Side-chain replacements in a nanobody against a phage protein

A site built from strands and loops poses a mixed chemical problem. Its exposed backbone and charged groups are already well served by water, while its nonpolar side chains favor burial, and a binder has to accommodate all of them at once. Here the target is a phage protein and the binder is a nanobody (VHH). All structures and binding effects described are computed; none is measured.

Target sequence: MLTTVYLILSICNGHSCDFKGLEEFTGSKENAIQVCQIARQDYPASDDIQCYFKTEDSDGVYFDSVDGQYEIIIDKD

Starting nanobody: DVQLVESGGGLVQPGGSLRLSCAASGFTFSINLMGWFRQAPGKEREFIGAISGSGRVRYYAISERGRFTISRDNSKNTLYLQMNSLRPEDTAVYYCAAAISSSIRNPNPDDYDYWGQGTLVTVSS

A model of the two together, with the target as the first chain:
């Protein structure tokens, strides 16, 4: 079963927050996580750049970090 | 002058619920990132979560994900924290914070520019 893991930069300024998709990696769950974590190492170490799983329902889009520490929720509409 | 005033704290039994409010003034509330933190006695301030100016994007620390919901009402310049299934370890002073000039999402309290004075939540039987 194929899983996509997203490397996302979250940047807020005093006016807004942006969640910028840097890269995505598709493969087996374990491989996609590993490749994303390796790619993340090319960026400065910070909580602002993490690897996420994406899910979606009728209420929103959900990104859950692969380490389970963080979640981004984007409401639909 | 920027002011943030938390309210709604109090004594609640385990398993109970509380809704905290944070009344904001002195800045353009609707365009600024707002966050909730808490501080238990003898511990460092702990990040709960944050919400974008529009309210469409919310960011949570996972340990609180299923029990706490952040929302805002921009017509009333008010931030909310709905807390459910409360436990004794949730006992803390709860703070709202505003990130007006900061450019990052993160749990670091140093990136938030303005803070309320806090509201005490005590969870005890």
């Amino acid at each position: 079963m194929l899983t996509t893991v997203y490397l996302i930069l979250s940047i807020c300024n005093g006016h807004s927050c942006d969640f910028k998709g840097l890269e995505e990696f598709t493969g087996s769950k374990e491989n996609a996580i590993q490749v994303c974590q390796i790619a993340r190492q090319d960026y400065p170490a910070s909580d602002d750049i993490q690897c996420y799983f994406k899910t979606e329902d009728s209420d929103g889009v959900y990104f859950d970090s692969v380490d389970g520490q963080y979640e981004i929720i984007i409401d639909k509409d | 002058d920027v002011q943030l005033v938390e309210s709604g704290g109090g004594l609640v039994q385990p398993g109970g619920s509380l809704r905290l409010s944070c009344a904001a003034s002195g800045f353009t509330f609707s365009i600024n990132l707002m966050g909730w933190f808490r501080q238990a006695p003898g511990k460092e301030r702990e990040f709960i979560g944050a919400i974008s100016g529009s309210g469409r994007v919310r960011y949570y620390a996972i340990s609180e994900r299923g029990r706490f919901t952040i929302s805002r009402d921009n017509s009333k310049n008010t931030l909310y924290l709905q807390m459910n299934s409360l436990r004794p370890e949730d006992t803390a002073v709860y703070y709202c914070a505003a990130a007006i000039s900061s450019s990052i999402r993160n749990p670091n309290p140093d990136d938030y520019d303005y803070w309320g004075q806090g509201t005490l939540v005590t969870v005890s039987s």

Numbering runs sequentially along each chain, with no antibody scheme. Every replacement is in the nanobody, whose binding loops are CDR1, CDR2 and CDR3. Each round is compared with the working design, the best variant so far.

Round 1. What happens when G55Y in CDR2 and R105Y in CDR3 add tyrosines to the starting design?

Prediction: Computed binding goes down, and the start remains the working design. One ring replaces a flexible glycine and the other a positive charge. Neither design can be placed reliably on the target, so contacts cannot explain the loss.

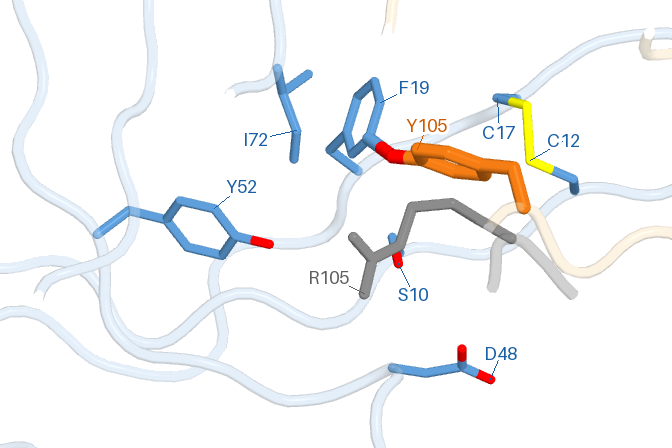
R105Y near target C12, F19 and D48, with the old side chain gray, the new one orange and target residues blue. These views use one predicted model apiece and draw its polar contacts as dashes; the discussion ignores those that don't recur across predictions.

Round 2. How do G55H and R105E fare at the same positions?

Prediction: The modelled interaction gets weaker, again without a dependable binding geometry. Histidine adds bulk and glutamate reverses a charge. Both rounds remove the binder's G55 and R105, which suggests that at least one is useful without showing which.

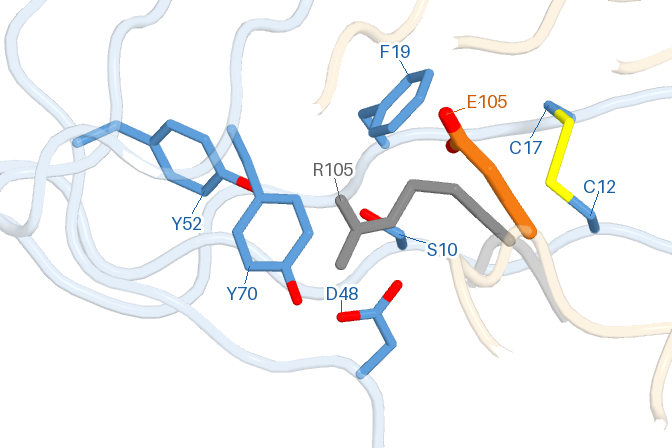
R105E with target C12, F19, D48 and Y70.

Round 3. What does I31D do, exchanging a hydrophobic CDR1 side chain for a small acidic one?

Prediction: Computed binding stays about the same, so the replacement is not kept. D31 makes a backbone hydrogen bond to target H15, but a plausible contact does not by itself raise a design's standing.

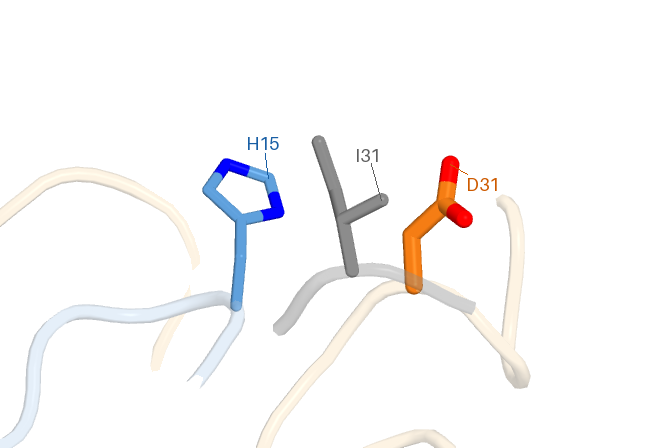
I31D beside target H15.

Round 4. What follows from N32H, one position along CDR1?

Prediction: The modelled interaction is essentially unchanged. The histidine only grazes target G14 and H15, so its ring probably buries too little surface to matter.

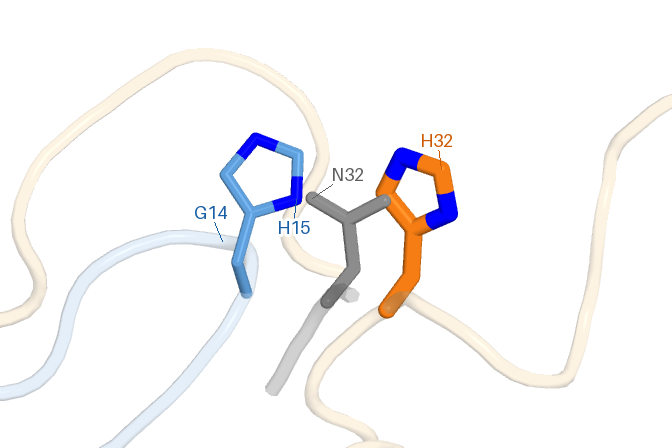
N32H with target G14 and H15.

Round 5. How does the CDR1 pair N32Y and L33I compare with the start?

Prediction: Computed binding holds level, and neither is kept. An amide becomes an aromatic ring and leucine becomes its beta-branched isomer, but the nanobody's placement is too uncertain to assign contacts to either.

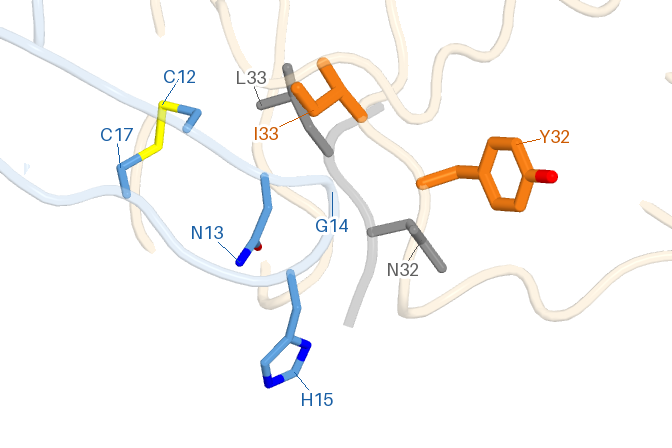
N32Y and L33I near target N13, G14 and H15.

Round 6. What is the effect of I100R, which puts a long, positive side chain into CDR3?

Prediction: Computed binding goes up, and I100R enters the working design. R100 merely brushes target N13 and G14, so direct contact does not explain the gain. A water-friendly side chain may suit this peripheral position better than isoleucine.

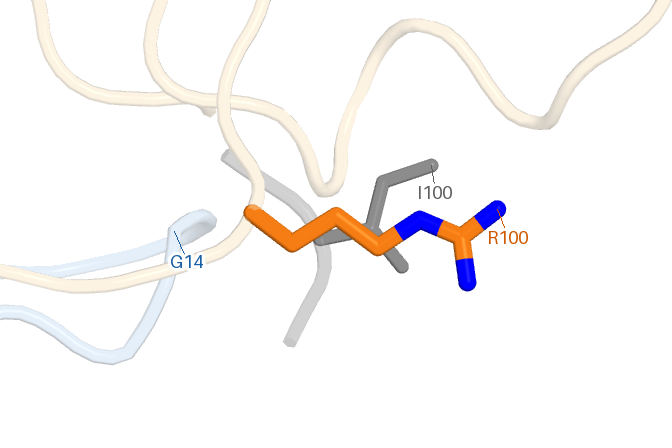
I100R beside target G14.

Round 7. With R100 in place, what comes of I31D in CDR1 together with N106V in CDR3?

Prediction: The modelled interaction gets much stronger, and both replacements carry forward. I31 only skims target N13, G14 and H15, whereas D31 hydrogen-bonds to H15, backbone to backbone. N106 has no lasting contact, whereas V106 rests against target C12, a suitable nonpolar partner for valine. The binder's I104 also settles against target N13, and its P107 against target Y70.

Since I31D alone makes no difference in round 3, it is tempting to credit valine. However, the background now includes R100, and N106V is not tested alone, so the gain belongs to the pair.

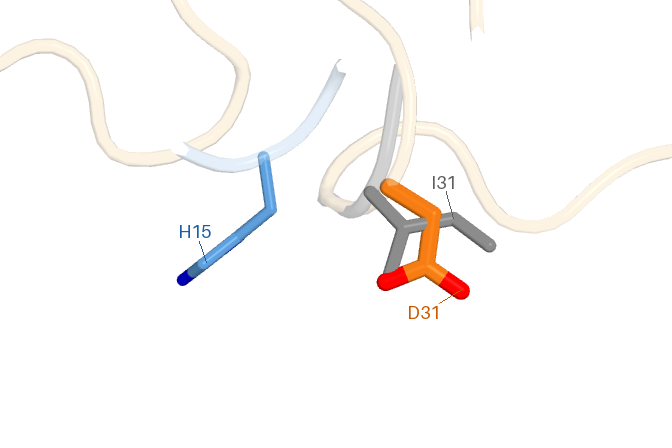
I31D next to target H15.

Round 8. What do S30T and N32Y, both in CDR1, do to this design?

Prediction: Computed binding rises, and both join the working design. The local contacts offer no explanation: T30 keeps serine's backbone hydrogen bond to target H15, and Y32, like asparagine, hardly meets target G14. Farther away, the binder's R65 gains a salt bridge to target E71, and its S101 gains a backbone-to-backbone hydrogen bond with target N13. The pair may act indirectly, by adjusting how the nanobody sits.

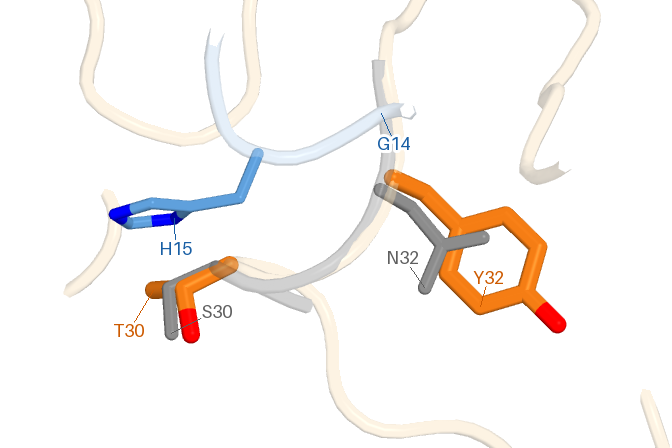
S30T and N32Y with target G14 and H15.

Round 9. How does CDR2 respond to S52N and V57I, each a modest increase in size?

Prediction: Computed binding drops sharply, and the working design stands. S52 lies lightly along target G14 to C17, while N52 hydrogen-bonds to the backbone of target H15. I57 covers the same target residues as valine: C17, F19 and I74. Meanwhile the binder's S54 loses its hydrogen bonding and packing with target H15. Asparagine may compete for that backbone, or the added bulk may shift the loop. Either way, a new hydrogen bond has to be weighed against the contacts that disappear.

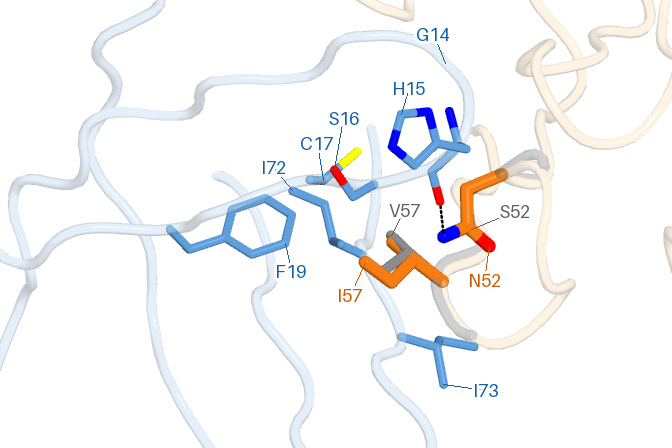
S52N and V57I among target H15, C17, F19 and I72.

Round 10. What results from S101G and I104E in CDR3?

Prediction: The modelled interaction becomes far weaker. G101 lacks serine's backbone bond to target N13. I104 bonds to the backbone of target C12 and lies against C12 and N13, but E104 gives this up for a glancing contact with target D48. The binder's V106 also leaves target C12, and a new hydrogen bond from its Y59 to target S10 does not compensate. Glycine may loosen the loop, and glutamate is probably a poor match for a nonpolar spot near an aspartate.

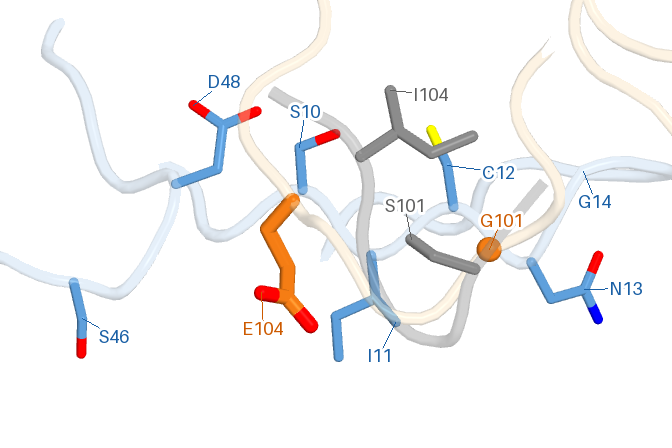
S101G and I104E with target C12, N13 and D48.

Round 11. What happens when S54T adds a methyl group in CDR2?

Prediction: There is no appreciable change in computed binding, and serine stays. T54 retains the backbone-to-backbone bond and the packing with target H15, but lacks serine's additional hydrogen bond to that backbone. That additional bond therefore appears dispensable.

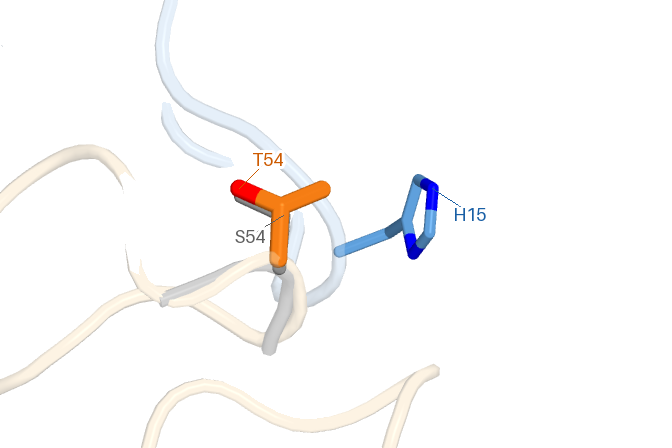
S54T beside target H15.

Round 12. Where do T30S in CDR1 and D111S in CDR3 leave the design?

Prediction: The modelled interaction is about as strong as before, and neither is adopted. Serine and threonine at 30 both make the backbone hydrogen bond to target H15, and neither residue at 111 engages the target consistently. The methyl group and the charge seem to matter little.

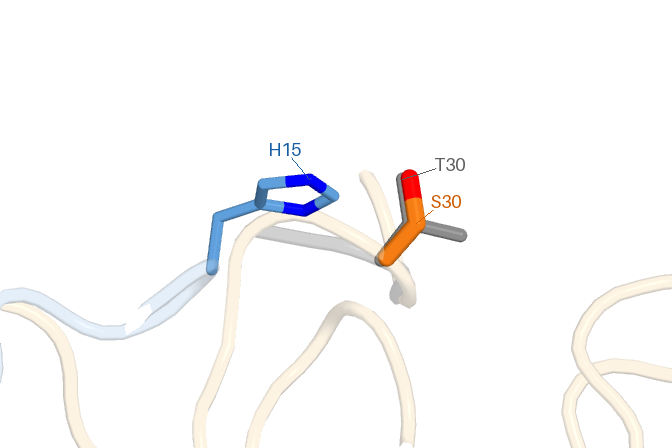
T30S next to target H15.

Round 13. What is the outcome of pairing S54K with V57I in CDR2?

Prediction: Computed binding goes down steeply. Serine's hydrogen bonding and packing with target H15 give way to a faint contact from lysine. I57 keeps target C17, F19 and I74 and adds S16. A long, charged side chain may not fit where serine and threonine do. Yet round 9 also contains V57I and also loses this grip on target H15, so isoleucine could contribute to both losses.

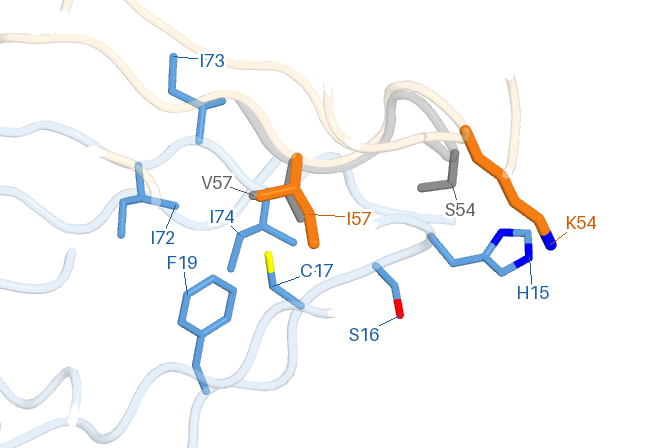
S54K and V57I with target H15, S16, C17, F19 and I74.

Round 14. How do the aromatic replacements I104W and V106Y perform in CDR3?

Prediction: A much weaker modelled interaction results. W104 still lies against target C12 but loses the backbone bond to it and the packing with target N13. Y106 meets target Y70 in place of C12. The binder's Y59 also loses target C12, and its S101 loses the bond to target N13. The large rings probably crowd a region that smaller side chains can share.

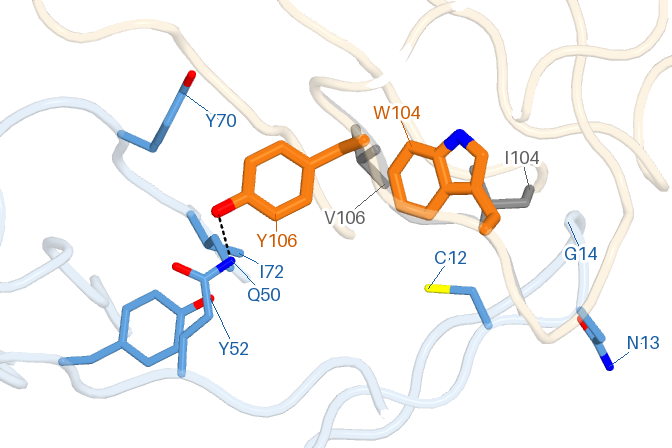
I104W and V106Y near target C12, N13 and Y70.

Round 15. What if CDR3 takes smaller residues, with R100G and I104V?

Prediction: Computed binding falls. Position 100 remains at the fringe of the interface. V104 keeps the backbone bond to target C12 and the packing with N13, but no longer packs against C12. The binder's R65 salt bridge and S101 backbone bond disappear, although its R58 and Y59 gain packing with target I73 and F19, respectively. Valine may be too short to cover the cysteine, or glycine may make the loop too mobile.

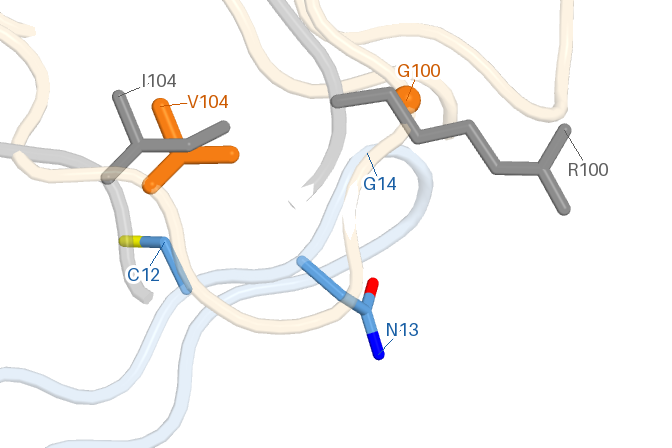
R100G and I104V with target C12, N13 and G14.

Round 16. What do R100S and I104M give at those same positions?

Prediction: Computed binding is roughly unchanged, and the working design stays. S100, like arginine, scarcely reaches the target. M104 keeps the packing against target C12 but loses the backbone bond to it and the packing with N13. The binder's S101 bond goes too, while its R105 gains contact with target D48. Set beside round 15, this suggests that covering target C12 without crowding matters more than retaining every CDR3 hydrogen bond, though position 100 differs as well.

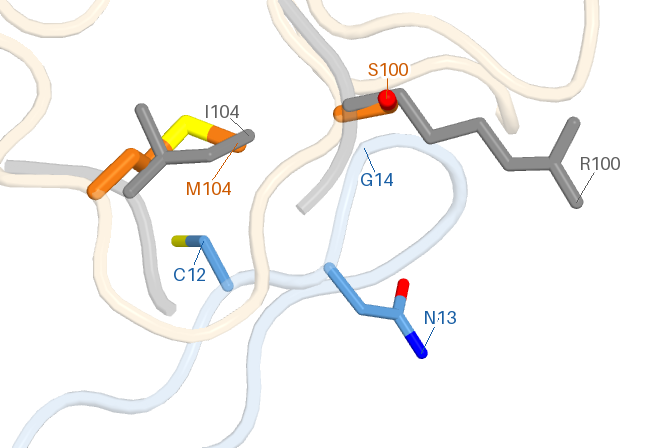
R100S and I104M alongside target C12, N13 and G14.

Round 17. How does T30S in CDR1 combine with V57T in CDR2?

Prediction: The modelled interaction holds steady, and neither replacement is kept. S30 preserves the backbone hydrogen bond to target H15. T57 stays against target C17 and F19 but loses I74. Threonine is close to valine in shape, so size may count for more here than strict hydrophobicity.

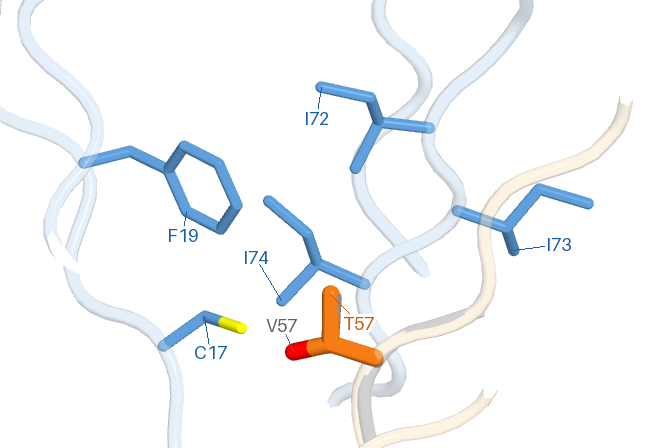
V57T with target C17, F19 and I74.

The best-ranked variant is the working design from round 8. It carries S30T, I31D, N32Y, I100R and N106V, its computed binding is far stronger than that of the start, and its interface is predicted with confidence.

Final nanobody: DVQLVESGGGLVQPGGSLRLSCAASGFTFTDYLMGWFRQAPGKEREFIGAISGSGRVRYYAISERGRFTISRDNSKNTLYLQMNSLRPEDTAVYYCAAARSSSIRVPNPDDYDYWGQGTLVTVSS

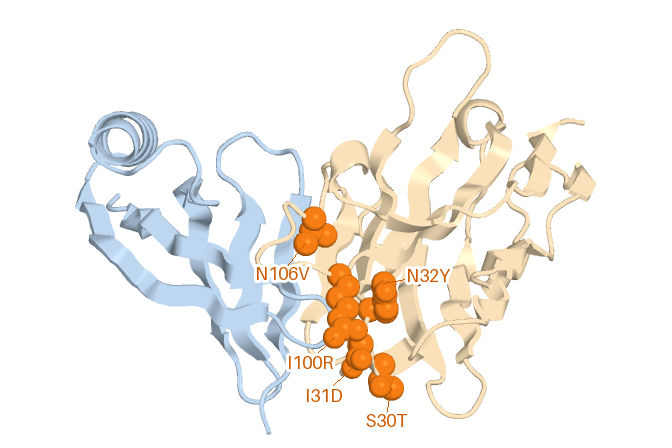
The whole final complex, with the target pale blue, the nanobody pale orange and side chains that differ from the start as orange spheres.

The predictions favor a binder that meets the backbone of the target's N13 to H15 loop. Binder T30, D31, L33, G53, S54 and S101 supply those hydrogen bonds, and serine or threonine serves at both 30 and 54. Along the target's Q69 to D75 stretch, binder R56, R58 and the framework residues Y60 and I62 pair backbone with backbone. Positive charges complement the acids there, binder R58 with target D75 and binder R65 with target D64 and E71. These positions are not varied, so their roles rest on the modelled structure alone.

Nonpolar contact is favored at moderate size: isoleucine or methionine at binder 104 and valine at 106 against target C12, and valine or threonine at binder 57 against target C17 and F19. Binder Y59 and P107 extend the packing to target Y70. At the periphery, arginine or serine suits binder 100.

The predictions disfavor enlarging binder 52 or 54 together with 57, placing aromatic rings at both 104 and 106, and combining a CDR3 glycine replacement with an acidic or shorter residue at 104. They also disfavor the tested joint replacements of G55 and R105. Each of these cautions comes from a pair of replacements and applies most safely to that pair.